Student: The target is a RidA family protein from an unclassified Nostoc: MSYREVIIPKGMEILFEKFHYCPGIKVGNTLYISGQVGRDENLQVVKGIEAQFVQAFENVNLVLEAGGATFDNVVEMMTYHVTGAGLGELQTEAIASSQSPNIIPFLPIFMQVKDRYFTNNFPTWTGLGVVGLSTPGLIVEIKCMAIVDS

The starting binder is this nanobody: QVQLVETGGGLVQAGGSLRLSCAASGRTSILLLMAWFRQAPGTEREFVALISFGGTAYYADSVKGRFVISRDNDKNMAYLQMNSLKSEDTAIYYCGAAVKRDSRIGRRVEGYDYWGQGTQVTVSS

Where do they meet?

Tutor: On a largely helical surface, where the target's Ala51, Val54 and Tyr117 lie among the charged Glu50, Glu58, Glu65 and Arg116, with loop residues Thr119 and Asn120 nearby. Numbering runs sequentially along each chain, not by an antibody scheme. All structures and outcomes here are computed, not measured.

Student: The first design has lysine in place of the binder's Gly54, which grazes target Glu58, and arginine in place of Lys100, which rests on target Arg116 and Thr119. Does binding survive intact?

Tutor: No, predicted binding weakens greatly. No reliable pose emerges, and neither mutation can be blamed alone.

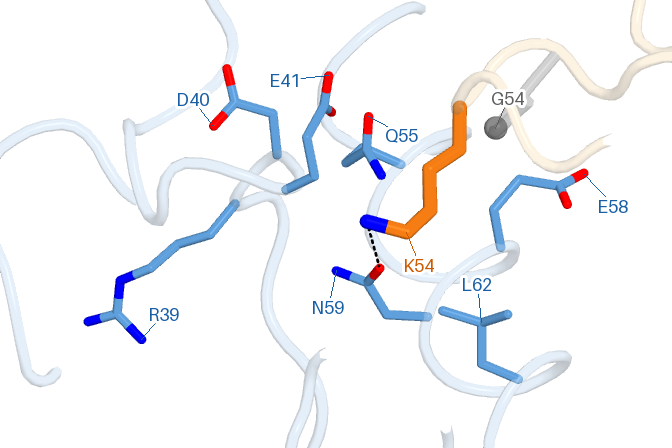
Lysine in place of Gly54 near target Glu58, with the old residue gray, the new orange and the target's residues blue. Only one of the repeated predictions is pictured each time, with dashes for its possible hydrogen bonds; the text follows the consensus of the predictions, so the two can differ.

Student: In CDR1, Leu32 sits against target Val54, Arg116 and Tyr117. What happens to affinity with valine in its place?

Tutor: Predicted affinity falls sharply, with no dependable pose. Valine is probably too short to span that patch.

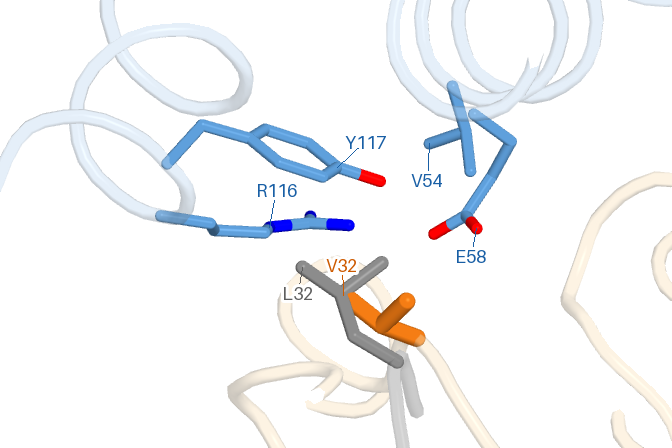
Valine in place of Leu32, with target Val54, Arg116 and Tyr117.

Student: In CDR3, take arginine in place of Val99, which skims target Arg116, and lysine in place of Gly106, which has no lasting contact. Does this bind more tightly than the incumbent, our best design so far?

Tutor: Yes, it is predicted to, and it becomes the incumbent. Arg99 still only skims Arg116, while Lys106 forms a salt bridge with target Glu65. Positive charge may suit this acidic surface, but neither mutation is tested alone.

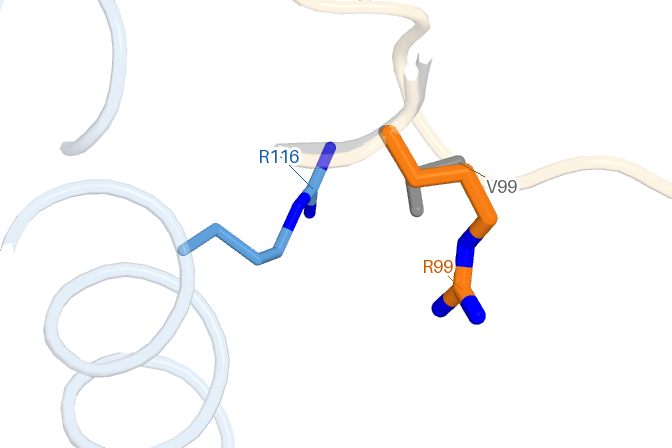
Arginine in place of Val99, beside target Arg116.

Student: In CDR2, Thr56 brushes target Leu62 and Glu65. With tryptophan in its place, do we lose affinity?

Tutor: Yes, modelled affinity falls. The ring lies against target Glu41 and Leu62, so the contacts don't explain the loss.

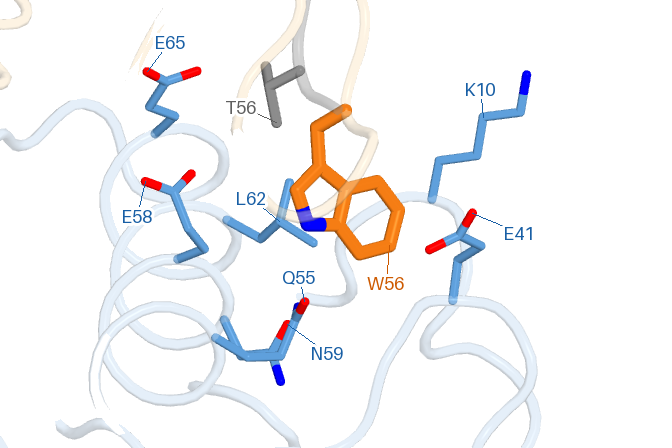
Tryptophan in place of Thr56, with target Glu41, Leu62 and Glu65.

Student: Consider aspartate in place of Ser29, which grazes target Glu50 and Arg116, with arginine in place of Ser103, which leans on target Thr70. Does that favour binding or disfavour it?

Tutor: The prediction strongly disfavours it and offers no trustworthy pose. Glu50 might repel the aspartate, or the arginine might be too bulky.

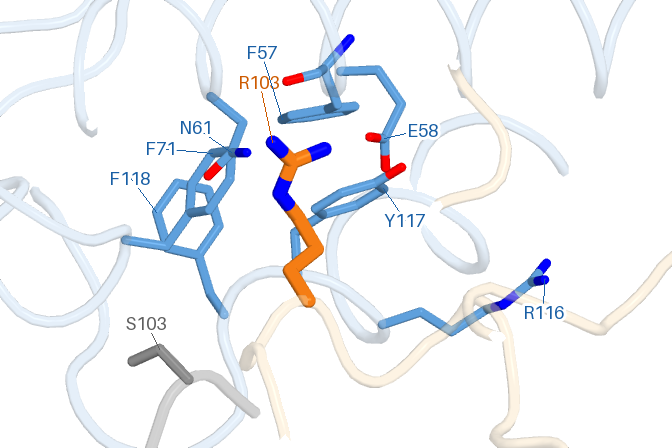
Arginine in place of Ser103, overlaid on the earlier pose near target Asn61, Phe71 and Tyr117.

Student: Ile30 nestles against target Glu50, Ala51 and Val54, with backbone hydrogen bonds to Glu50 and Arg116. Does binding survive asparagine in its place?

Tutor: No, it is predicted to weaken severely, and the pose becomes uncertain. A polar amide is presumably a poor substitute for hydrophobic packing.

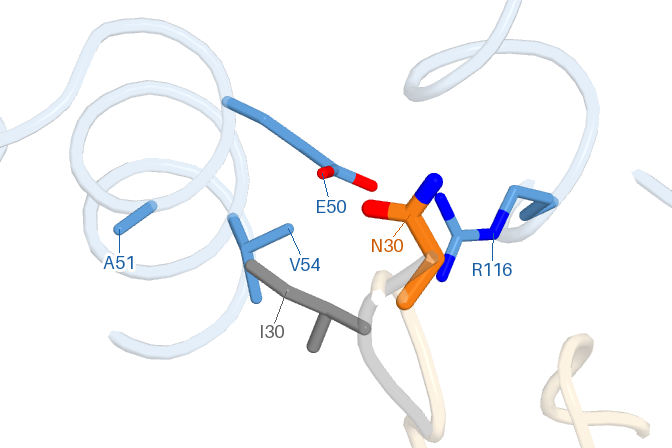
Asparagine in place of Ile30, overlaid on the earlier pose near target Glu50, Ala51 and Val54.

Student: How does affinity change with tryptophan in place of Leu32, on the target's Val54, Arg116 and Tyr117, plus glutamine in place of Arg104, which touches and hydrogen-bonds to target Asn120?

Tutor: Predicted affinity drops steeply, without a convincing pose. Tryptophan may overfill leucine's space, though losing Arg104 could also matter.

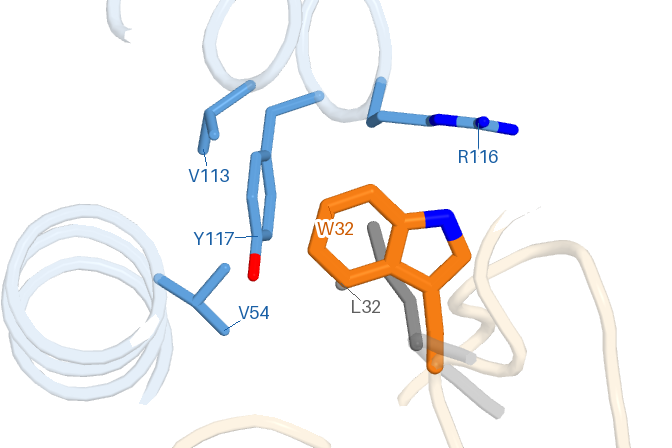
Tryptophan in place of Leu32, with target Val54, Arg116 and Tyr117.

Student: Try threonine in place of Ile30, on target Glu50, Ala51 and Val54, with tryptophan in place of Lys100, on target Arg116 and Thr119. Is binding tighter than the incumbent's?

Tutor: No, it is computed to be far looser, with no settled pose. That fits a need for a hydrophobic residue at binder position 30, but the tryptophan may contribute.

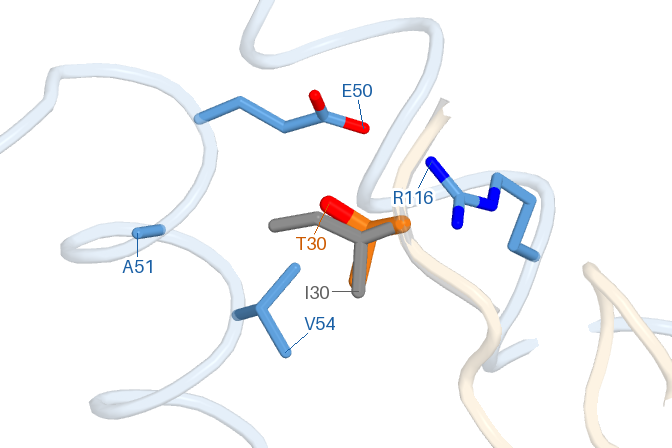
Threonine in place of Ile30, overlaid on the earlier pose near target Glu50, Ala51 and Val54.

Student: Arg101 makes salt bridges with target Glu58 and Glu65, lies against Tyr117 and bonds backbone to backbone with Arg116. With phenylalanine in its place, do we lose affinity?

Tutor: No, we gain predicted affinity, and this becomes the incumbent. Phe101 keeps the backbone bond and fits against target Asn61, Phe71 and Tyr117, while binder Gly54 gains a backbone hydrogen bond to Glu58. Aromatic packing seems worth more here than the salt bridges.

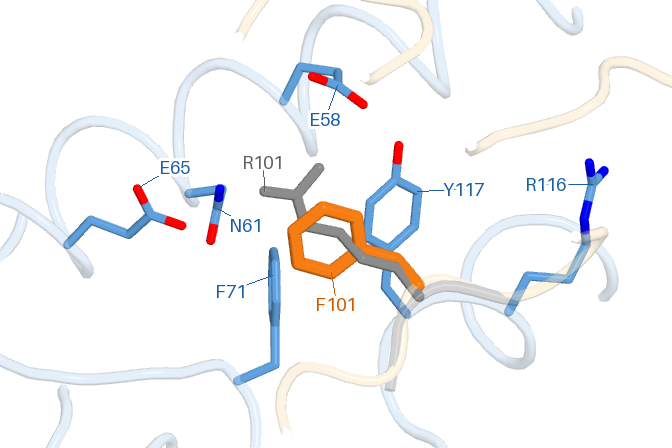
Phenylalanine in place of Arg101, with target Asn61, Phe71 and Tyr117.

Student: Arg99 now has a backbone hydrogen bond to target Arg116. Does proline in its place favour binding or disfavour it?

Tutor: Disfavours it, by prediction. Pro99 only grazes Arg116, and binder Phe53 leaves target Ala51, although binder Asp102 gains packing against target Thr119. Proline's rigid ring and missing amide hydrogen may cost the bond.

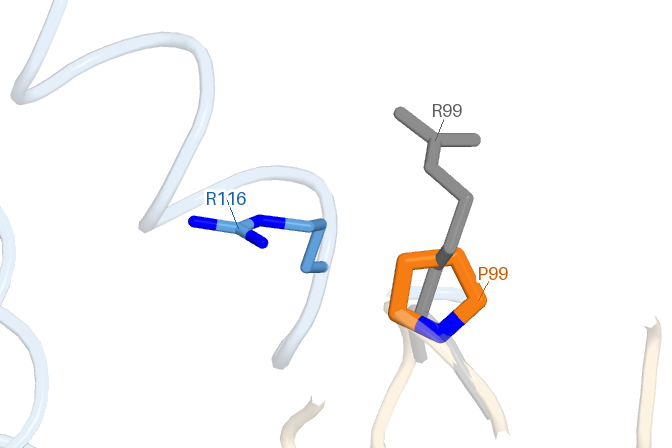
Proline in place of Arg99, beside target Arg116.

Student: Tyr58 rests on target Glu65 and hydrogen-bonds to it. Does binding survive arginine in its place?

Tutor: Yes, predicted binding is about the same, so the incumbent stays. Binder Arg58 and Lys106 both gain salt bridges to Glu65, and Phe53 a backbone hydrogen bond to target Glu58. These perhaps just offset the lost tyrosine contacts.

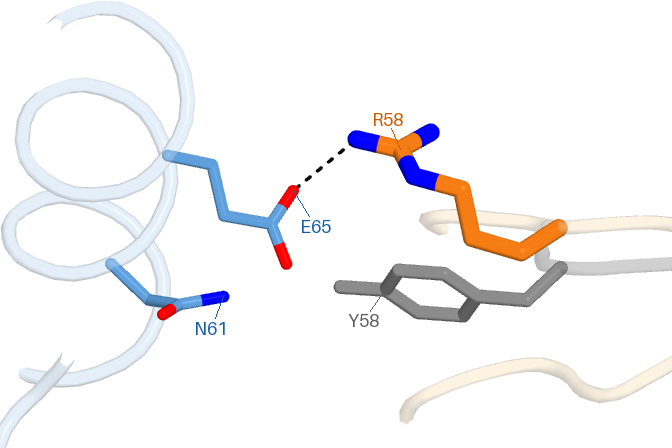
Arginine in place of Tyr58, with target Asn61 and Glu65.

Student: Describe the affinity with isoleucine in place of Thr56, which now brushes target Glu58 and Leu62, and valine in place of Phe101, which meets target Asn61, Phe71 and Tyr117.

Tutor: Predicted affinity falls a long way, leaving no clear pose. Losing the ring is a plausible cause, but the mutations aren't separated.

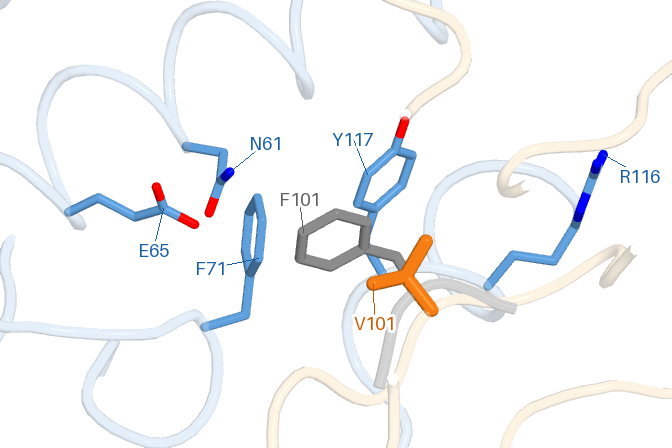
Valine in place of Phe101, overlaid on the earlier pose near target Asn61, Phe71 and Tyr117.

Student: What about tyrosine in place of Arg99, with its backbone bond to target Arg116? Does that bind more tightly than the incumbent?

Tutor: Yes, modelled binding is tighter, and the mutation is carried forward. Tyr99 keeps the bond and also lies against Arg116. A neutral ring probably suits that positive side chain better than another arginine does.

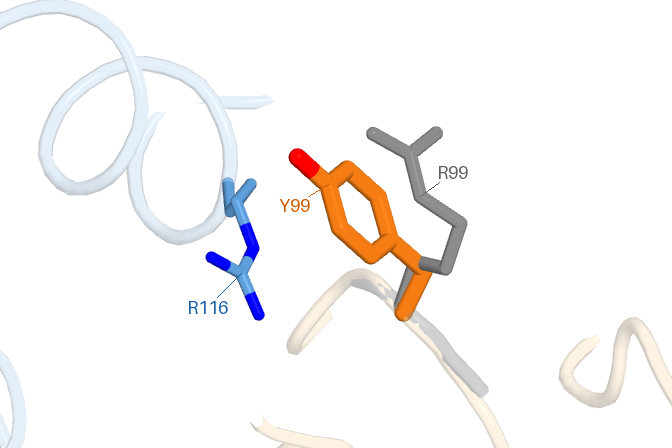
Tyrosine in place of Arg99, beside target Arg116.

Student: Phe53 covers target Ala51 and Val54. Do we lose affinity with valine in its place?

Tutor: Yes, expected affinity falls. Val53 touches target Glu58 instead, and binder Asp102 gains packing against target Thr119. The smaller side chain apparently cannot reach the hydrophobic patch.

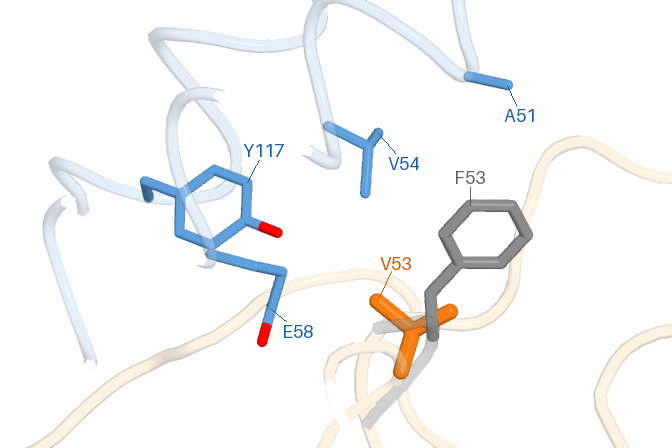
Valine in place of Phe53, with target Ala51, Val54 and Glu58.

Student: Asp102 hydrogen-bonds to target Thr119 and Asn120 but sits near the like-charged Asp72. Does tyrosine in its place favour binding or disfavour it?

Tutor: It heavily disfavours predicted binding, and no reliable pose remains. The small residue's hydrogen bonds may outweigh any repulsion, or the ring may not fit.

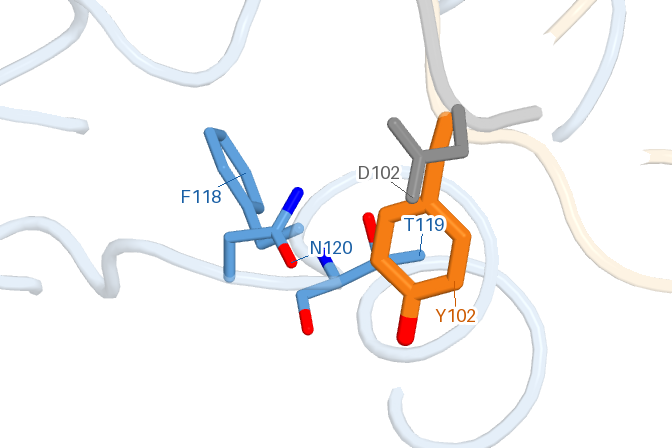
Tyrosine in place of Asp102, overlaid on the earlier pose near target Thr119 and Asn120.

Student: Does binding survive lysine in place of Phe101, the ring against target Asn61, Phe71 and Tyr117?

Tutor: No, computed binding weakens greatly. Lys101 keeps the contact with target Tyr117 and the backbone bond to Arg116, and adds a salt bridge to Glu58, but leaves Asn61 and Phe71. Binder Gly54 and Tyr99 lose their backbone bonds, and Phe53 slips off target Ala51. Again, charge pairing seems a poor trade for the ring.

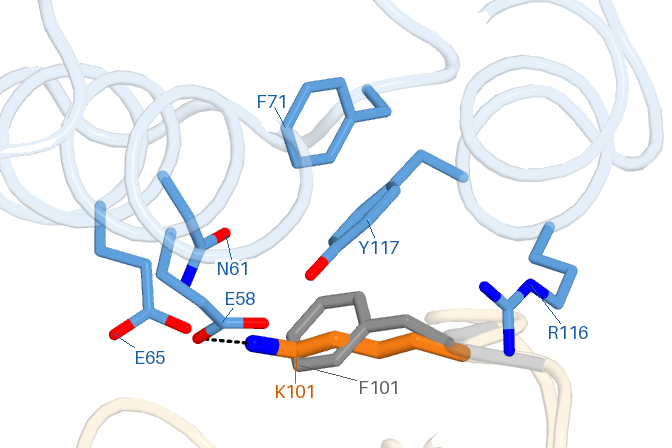
Lysine in place of Phe101, with target Glu58, Phe71 and Tyr117.

Student: Which design is best overall?

Tutor: The one with tyrosine in place of Val99, phenylalanine in place of Arg101 and lysine in place of Gly106: QVQLVETGGGLVQAGGSLRLSCAASGRTSILLLMAWFRQAPGTEREFVALISFGGTAYYADSVKGRFVISRDNDKNMAYLQMNSLKSEDTAIYYCGAAYKFDSRIKRRVEGYDYWGQGTQVTVSS

It is predicted to bind far better than the start, with a confidently modelled interface. Lys106 has no steady contact there, so its contribution is uncertain.

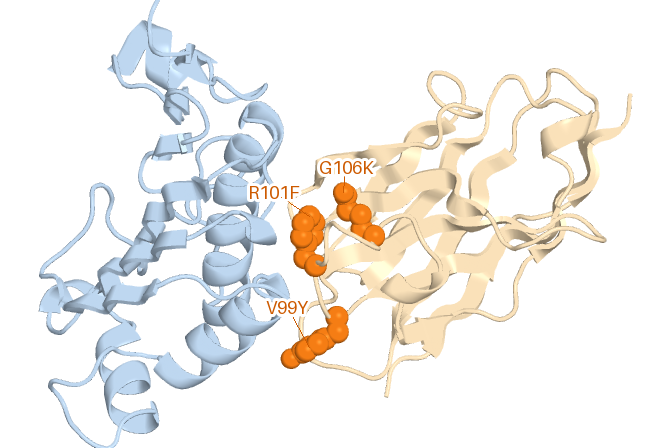
The final complex, target pale blue and binder pale orange, with side chains that differ from the start as orange spheres.

Student: So what does this target want from a binder?

Tutor: The predictions favour hydrophobic side chains of the right size: binder Ile30, Leu32 and Phe53 around target Val54, Phe101 against target Phe71 and Tyr117, and Tyr99 on target Arg116. They also favour keeping the small, polar Asp102 beside target Thr119 and Asn120, while binder position 58 accepts tyrosine or arginine opposite target Glu65.

In the binder, they argue against shrinking Leu32 or Phe53, making position 30 polar, and putting tryptophan at 56, proline at 99 or tyrosine at 102. And although the site is acidic, they prefer an aromatic ring at 101 to either positive side chain tried there.